The target was acylphosphatase from Leuconostoc.

Target sequence: MKSYQVNVFGIVQGVGFRWFAQQTARTYHIVGWVKNESNGSVLMHIQGKETDIIDFIATIQQGTGFSRVDKIIKEVIIPFDANSFAIR

Starting nanobody, numbered sequentially along its chain: QVKLEESGGGLVQAGRSLRLSCAASEHISNLFAVGWFRQAPGKERESVAVIVTVDGSISYADSVKGRFTISRDNAKKTLYLQMNSLKPEDTAVYYCAALSRRSIRRASWGQGTQVTVSS

Predicted complex (target, then binder):
């Protein structure tokens, strides 16, 4: 189990990106949350098996046809309690 | 992929309204997301309004909030954009776009419809 803060930059707000992240999290058994930031980025806290997190991040990097992912910053954080992946 | 065809564009005086339509080749409820985008000369394409179909949540560009309304008629396979209080800066080619549940990495796009708002 590993826990990360992930910040996604690009054209990622107002295009269904948080729903995309939630569905991706369900696919890879990731718990945590996702929210829009005032600077236009999307911020997440994620927790799961390292192999699942690798697949989650790779999928997030690809984005959707409505979005463009320019940069992802991933930082290790302290483990947290969660049983789902929430949109905030 | 999903085929999309826009209509309803044209020349209109500032302060007036237009309604754009987008005919889709499948029911809107079967898609992951649908939306309207626009591109003015010399600018990048920008999001105008997007529906995430699973929960009906809607996002608007700040520049159009309170003036534009996105809606759908699932039975008619049609997406709409009601554009009120049009301004010259709304002048652009407007595109209907969709993400299918099977291919969310590539959007399907219509050919676009020109909207020109005269002062």
């Amino acid at each position: 189990m590993k826990s990360y803060q992930v910040n996604v930059f690009g054209i990622v707000q107002g295009v269904g990106f948080r729903w995309f992240a939630q569905q991706t999290a369900r696919t890879y058994h990731i718990v945590g949350w996702v929210k829009n930031e005032s600077n236009g980025s999307v911020l997440m806290h994620i927790q799961g098996k390292e192999t699942d997190i690798i697949d989650f991040i790779a999928t997030i990097q690809q984005g959707t046809g409505f979005s463009r992912v320019d940069k992802i910053i991933k930082e290790v954080i302290i483990p947290f309690d969660a049983n789902s992946f929430a949109i905030r | 992929q999903v085929k999309l065809e826009e209509s309803g564009g044209g020349l209109v005086q500032a302060g007036r309204s237009l309604r754009l339509s987008c005919a889709a080749s499948e029911h809107i409820s079967n898609l992951f997301a649908v939306g309207w985008f626009r591109q003015a000369p010399g600018k990048e394409r920008e999001s105008v309004a997007v529906i995430v179909t699973v929960d009906g949540s809607i996002s608007y560009a700040d520049s159009v909030k309170g003036r534009f309304t996105i809606s759908r008629d699932n039975a008619k396979k049609t997406l709409y954009l009601q554009m009120n209080s049009l301004k010259p800066e709304d002048t652009a080619v407007y595109y209907c776009a969709a993400l299918s549940r099977r291919s969310i990495r590539r959007a399907s796009w219509g050919q676009g419809t020109q909207v020109t708002v005269s002062s």

Every structure and binding effect described here was computed, and none was measured.

The thing to know about R106A is that it left the predicted interaction with the target about the same. The arginine, in the binder's CDR3 loop, only grazed target G65, and so did the alanine. The long, charged side chain apparently contributed little, and the starting design remained the parent sequence.

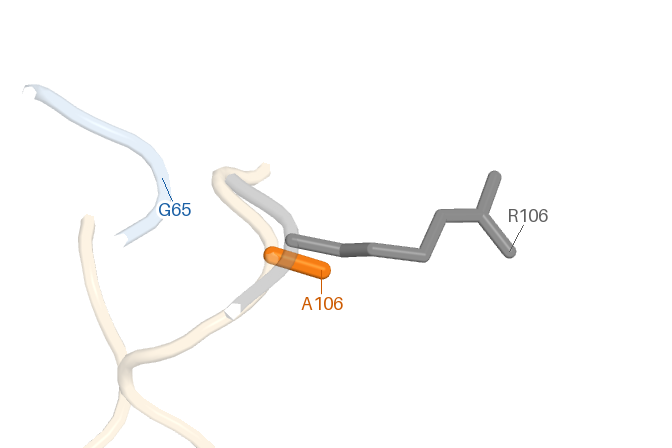
R106A beside target G65, with the old side chain in gray, the new one in orange and the target in blue. Each close-up shows one of several predicted models, with close polar atoms joined by dashes; the text goes by what most predictions agree on, which may be fewer bonds.

Relative to the parent sequence, G35M/A97W/A98I made the modelled interaction far weaker. Binder A97 in CDR3 had rested against target F66, while its neighbor A98 and G35 in CDR1 just brushed that residue. The variant could not be placed reliably on the target. Three larger side chains may have left too little room for F66, and the edits were dropped.

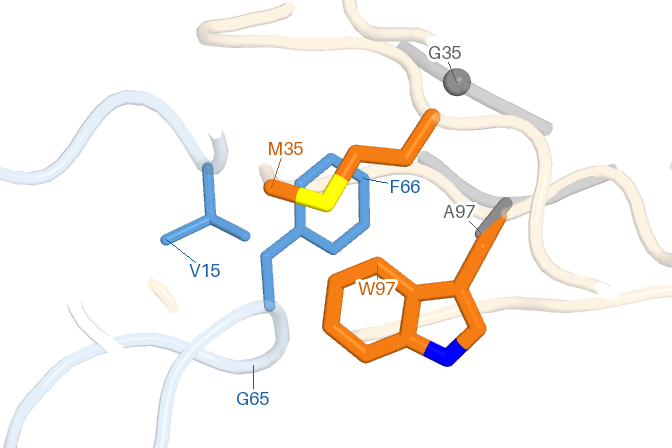
A97W and G35M near target V15, G65 and F66, with the variant laid onto the parent's pose.

In the predictions, A98V/R106K appeared to be roughly neutral. Both CDR3 positions stayed at the margin of the interface, with 98 lightly touching target F66 and 106 skimming target G65. Neither conservative swap added a substantial contact, and neither was kept.

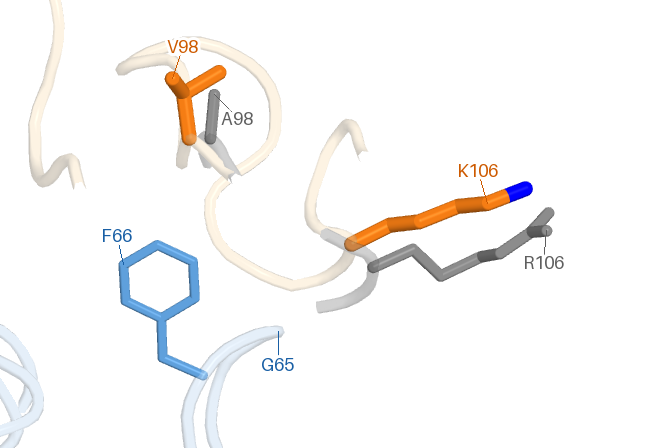
A98V and R106K beside target G65 and F66.

With S59N/L99R, computed binding suffered badly. Binder S59 in CDR2 had sat against target G14, and L99 in CDR3 against target G65 and F66. No dependable model of the new complex emerged. Putting a charge where leucine had covered a nonpolar surface is a plausible cause, though the two edits cannot be separated here. Both were discarded.

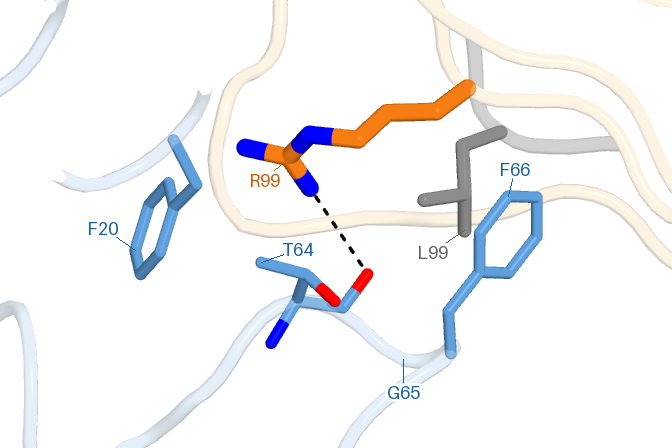
L99R among target F20, T64, G65 and F66.

In the F32V variant, predicted recognition of the target improved over the parent sequence. This CDR1 position leaned on W19, in a target helix, both before and after the edit, and binder I104 now reached W19 as well. The smaller valine may have preserved a hydrophobic contact while letting CDR3 approach the indole ring. F32V was carried forward.

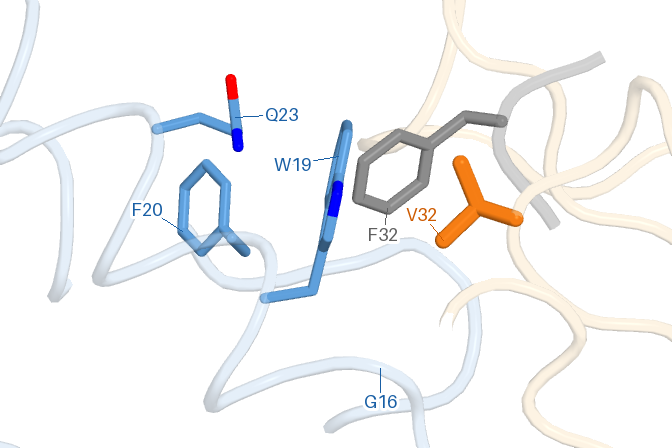
F32V with target G16, W19, F20 and Q23.

In silico, A33Y/I104L lowered the expected affinity. Binder A33 in CDR1 had touched only target F66, whereas tyrosine also lay against target G16 and W19 and hydrogen bonded to the backbone of G16 and F20. Binder S47, V50 and V52 gained contacts too. At 104, leucine kept the backbone hydrogen bond with target G65 but lost isoleucine's packing against target W19, F20 and T64. That loss, or the cost of fitting a tyrosine, may have outweighed the gains, and the parent sequence stood.

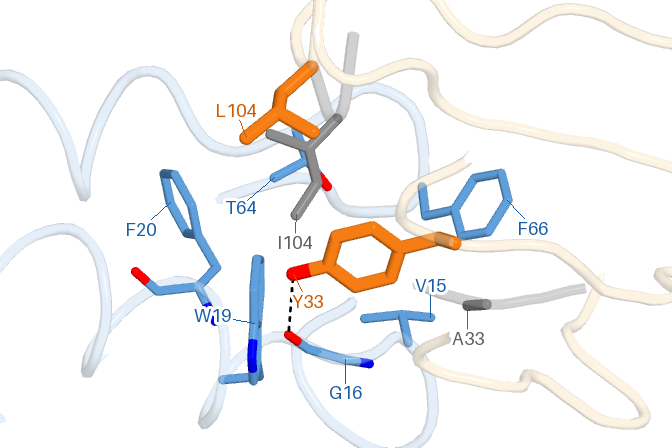
A33Y and I104L with target G16, W19, F20, T64 and F66.

The main point about L99G is that it greatly weakened the predicted interaction. Leucine had covered target G65 and F66, while glycine made only a faint contact with F66. Because this rejected edit came alone, it is good evidence that the side chain at 99 mattered, probably by filling space against the target loop and perhaps by steadying CDR3.

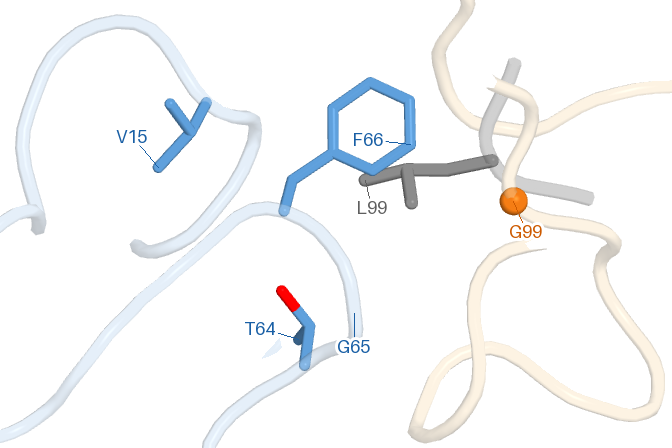
L99G near target V15, T64, G65 and F66.

Compared with the parent sequence, V50I/L99M/I104N made the modelled interaction stronger. I50 in CDR2 stayed on target F66, and M99 added target T64 to the contacts with G65 and F66. N104 kept target W19 and the backbone bond to G65 but let go of F20 and T64, while binder V52 picked up target V15. Longer nonpolar side chains may have fitted better around F66, but no single edit can take the credit. All three joined the parent sequence.

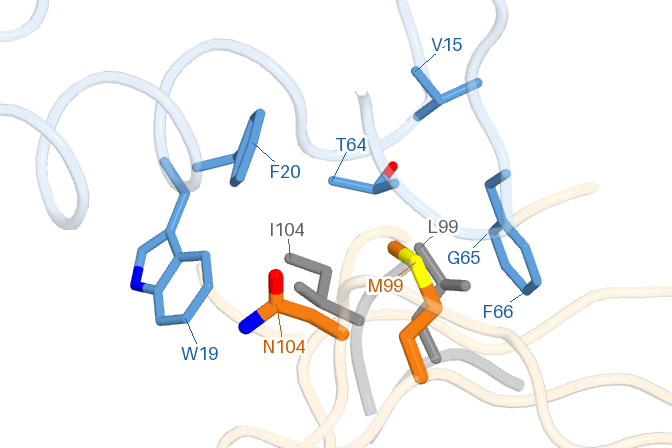
I104N and L99M with target W19, F20, T64, G65 and F66.

According to the calculations, S59N/M99S/R106M appeared to compromise binding severely. The nanobody settled in a different orientation. Residue 59 traded a hydrogen bond to the backbone of target G14 for contact with W19, and 106 went from grazing target G65 to grazing I11. S99 hydrogen bonded to the backbone of target G65 and still met F66, but lacked methionine's packing on T64 and G65. A short polar residue may have been a poor anchor there. None of the edits was retained.

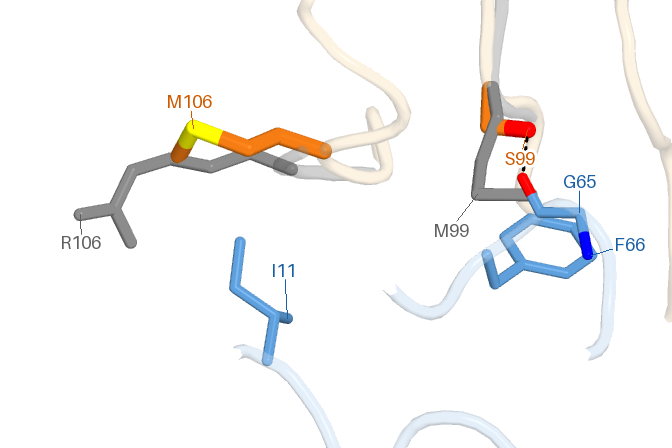
M99S and R106M near target I11, G65 and F66, with the old binder laid onto the new pose.

As for V52T, predicted binding fell sharply. The valine in CDR2 had lain along target G14, V15 and G16, and threonine kept only G16. The two side chains have almost the same shape, which suggests that a hydroxyl in place of a methyl was unwelcome against this loop. Valine stayed.

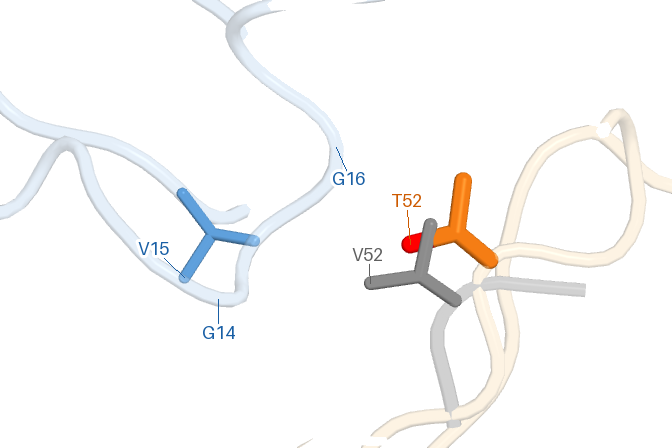
V52T beside target G14, V15 and G16.

The N104P variant was predicted to recognize the target better than the parent sequence did. Proline held on to target W19 and the backbone bond with G65, and restored the F20 contact that isoleucine had once made. Its nonpolar ring suits aromatic neighbors, and its restricted backbone may also have helped hold CDR3 in shape. The edit was adopted.

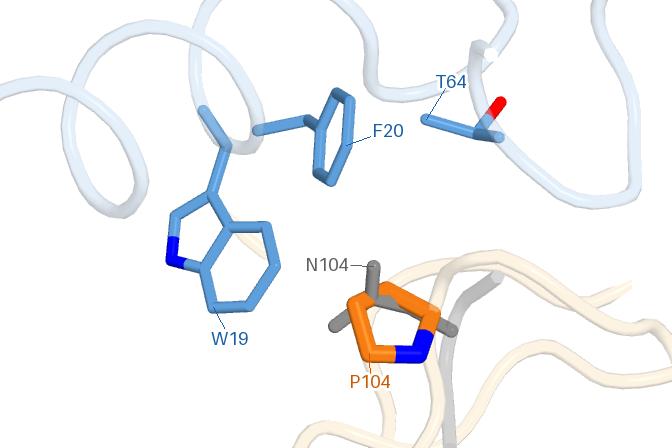
N104P with target W19, F20 and T64.

In the model, V32A/A97L/A107V reduced affinity for the target. All three positions kept their target partners: W19 for 32, F66 for 97, and G65 and F66 for 107 in CDR3. Elsewhere, binder V52 lost target G14, and binder M99 and R105 lost their packing and backbone bond, respectively, with target G65. Binder S59 gained a bond to the G14 backbone, and M99 reached W19. Extra bulk at 97 and 107 may have nudged the target loop out of place. The variant was set aside.

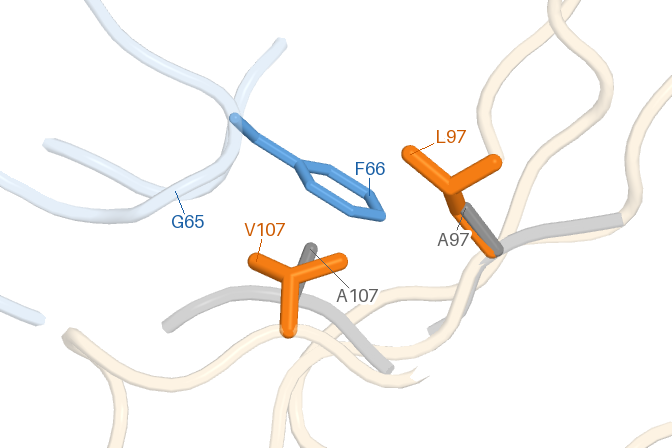
A107V and A97L beside target G65 and F66.

The thing to note about V54A is that it weakened the computed interaction. This CDR2 valine had pressed against target W19, while alanine made no consistent contact with the target. A lone methyl group was probably too short to reach the ring, and the parent sequence kept V54.

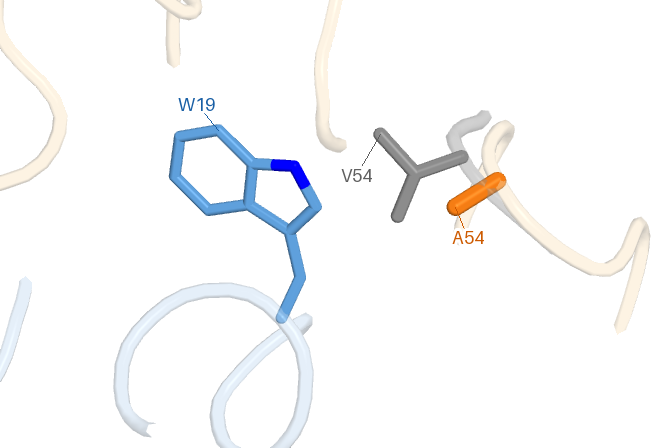
V54A next to target W19.

Against the parent sequence, M99L/R105S made the predicted interaction stronger. Leucine touched target T64, G65 and F66 just as methionine had. R105 in CDR3 had lain on target F20 and formed hydrogen bonds with Q62 and the G65 backbone, while serine instead bonded to the backbone of target G63. These contacts do not readily explain the gain, although a short side chain may cost less to fix in place than a flexible arginine. Both edits went forward.

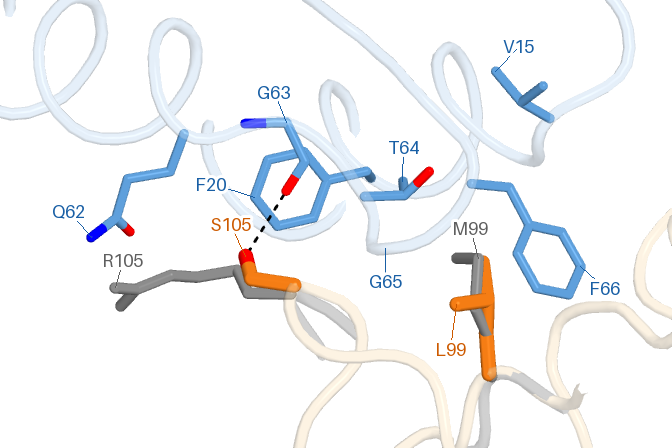
R105S and M99L with target F20, Q62, G63, T64, G65 and F66.

Going by the predictions, A107Y appeared to damage binding heavily. Tyrosine met the same target residues as alanine, G65 and F66, so the contacts alone give no explanation. One reading is that this spot, close against the target loop, had room for a methyl group but could take a ring only with strain. Alanine was retained.

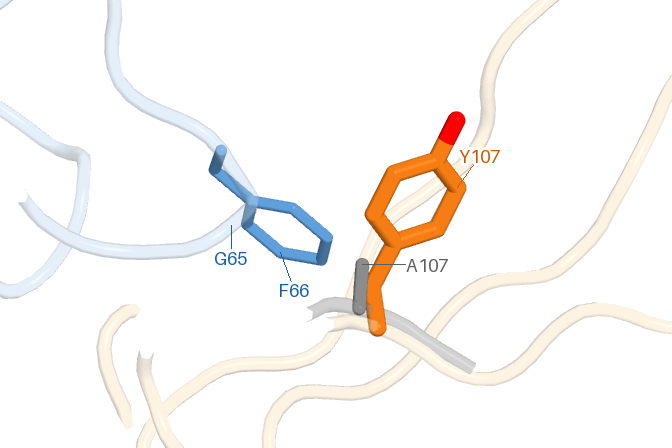
A107Y beside target G65 and F66.

In the case of A33D/V34Y/R101Q, modelled binding suffered greatly. Binder A33 had rested on target F66, with V34 at the edge of that ring and R101 in CDR3 just reaching target W19. The variant's position on the target was too uncertain to interpret. A carboxylate beside a phenyl ring would be costly to bury, and tyrosine at 34 might have disturbed the binder's own packing. The parent sequence was unchanged.

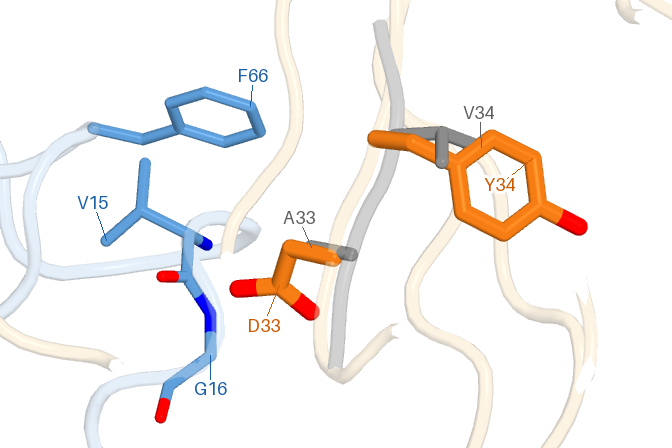
A33D and V34Y near target V15, G16 and F66, with the variant laid onto the parent's pose.

In the A33L/A97Q/S105N variant, predicted recognition was far poorer than in the parent sequence. Both alanines had bordered target F66, and the serine had bonded to the backbone of target G63. With no trustworthy structure for the variant, crowding around F66 is only an inference, but it agrees with the earlier variants that enlarged 33 or 97. These edits were also dropped.

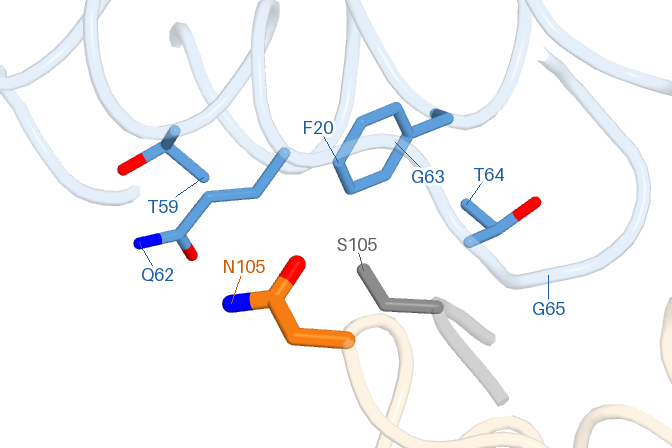
S105N with target F20, Q62, G63, T64 and G65.

In silico, G35D/S105H/A107P cut the expected affinity steeply. H105 kept the bond to the backbone of target G63, packed against F20 and Q62, and hydrogen bonded to Q62. P107 stayed on target G65 and F66, while D35 now pressed against F66. Binder I50 gained target V15, and binder V52 lost target G16. A charge against the ring, or proline's constraint at 107, may have cost more than the new contacts returned. Nothing was carried forward.

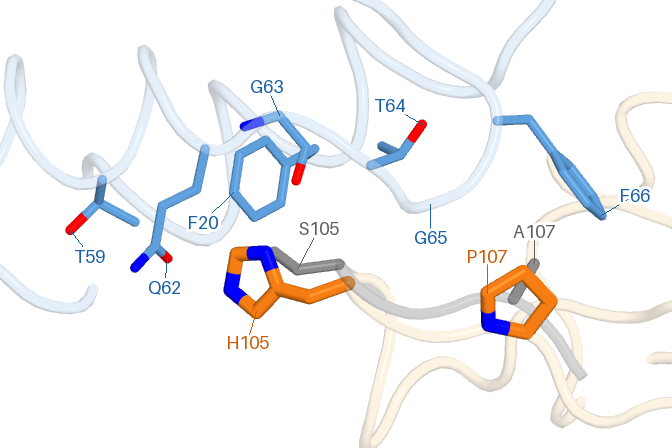
S105H and A107P with target F20, Q62, G63, G65 and F66.

The thing to know about I50V/P104N is that it made the predicted interaction much weaker. Valine still reached target F66, but asparagine lost proline's contacts with target W19 and F20 and the backbone bond to G65, merely brushing T64. Binder V52 also lost target G14, and binder S105 its bond to target G63. Together with the earlier N104P result, this suggests that proline organized this stretch of CDR3, though I50V may have shared the blame. Neither reversal was kept.

The best design overall was therefore the one produced by M99L/R105S. It differed from the start by F32V/V50I/I104P/R105S, with position 99 back at leucine. It was predicted to bind far better than the starting nanobody, and its interface was modelled with confidence.

Final sequence: QVKLEESGGGLVQAGRSLRLSCAASEHISNLVAVGWFRQAPGKERESVAIIVTVDGSISYADSVKGRFTISRDNAKKTLYLQMNSLKPEDTAVYYCAALSRRSPSRASWGQGTQVTVSS

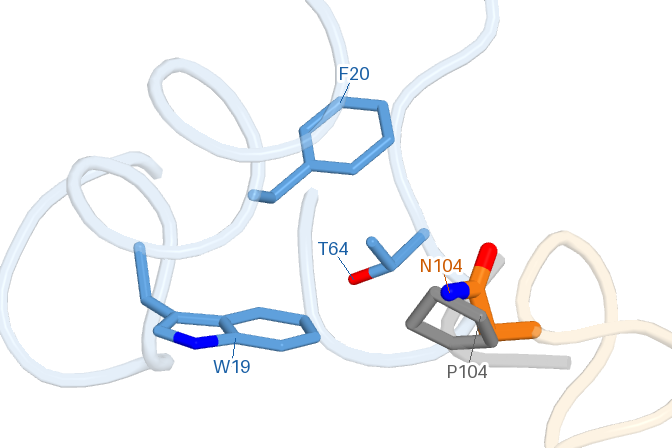
P104N with target W19, F20 and T64.



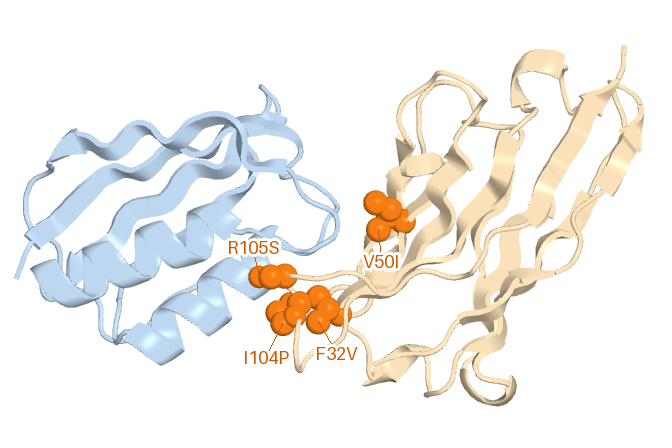
The final complex, with the target in pale blue, the binder in pale orange and the side chains that differ from the start as orange spheres.

The predictions favored a snug, mostly nonpolar fit around two target rings, F66 and W19. F66 was surrounded by binder A33, F37, I50, A97, L99 and A107. Position 99 needed a substantial hydrophobic side chain such as leucine or methionine, while 33, 97 and 107 did best as alanine, although of those three only 107 was tested alone. W19 was best served by compact valines at binder 32 and 54 and by proline at 104, which also met target F20. Binder V52 covered the target loop from G14 to G16.

The polar contacts in the favored design were a backbone bond from binder P104 to target G65, a bond from binder S105 to the backbone of target G63, and a salt bridge from the unedited binder D55 to target R18. Binder positions 98 and 106 tolerated some change. The predictions argued against adding charge or much bulk around F66, trimming binder 54 or 99, and making 52 polar.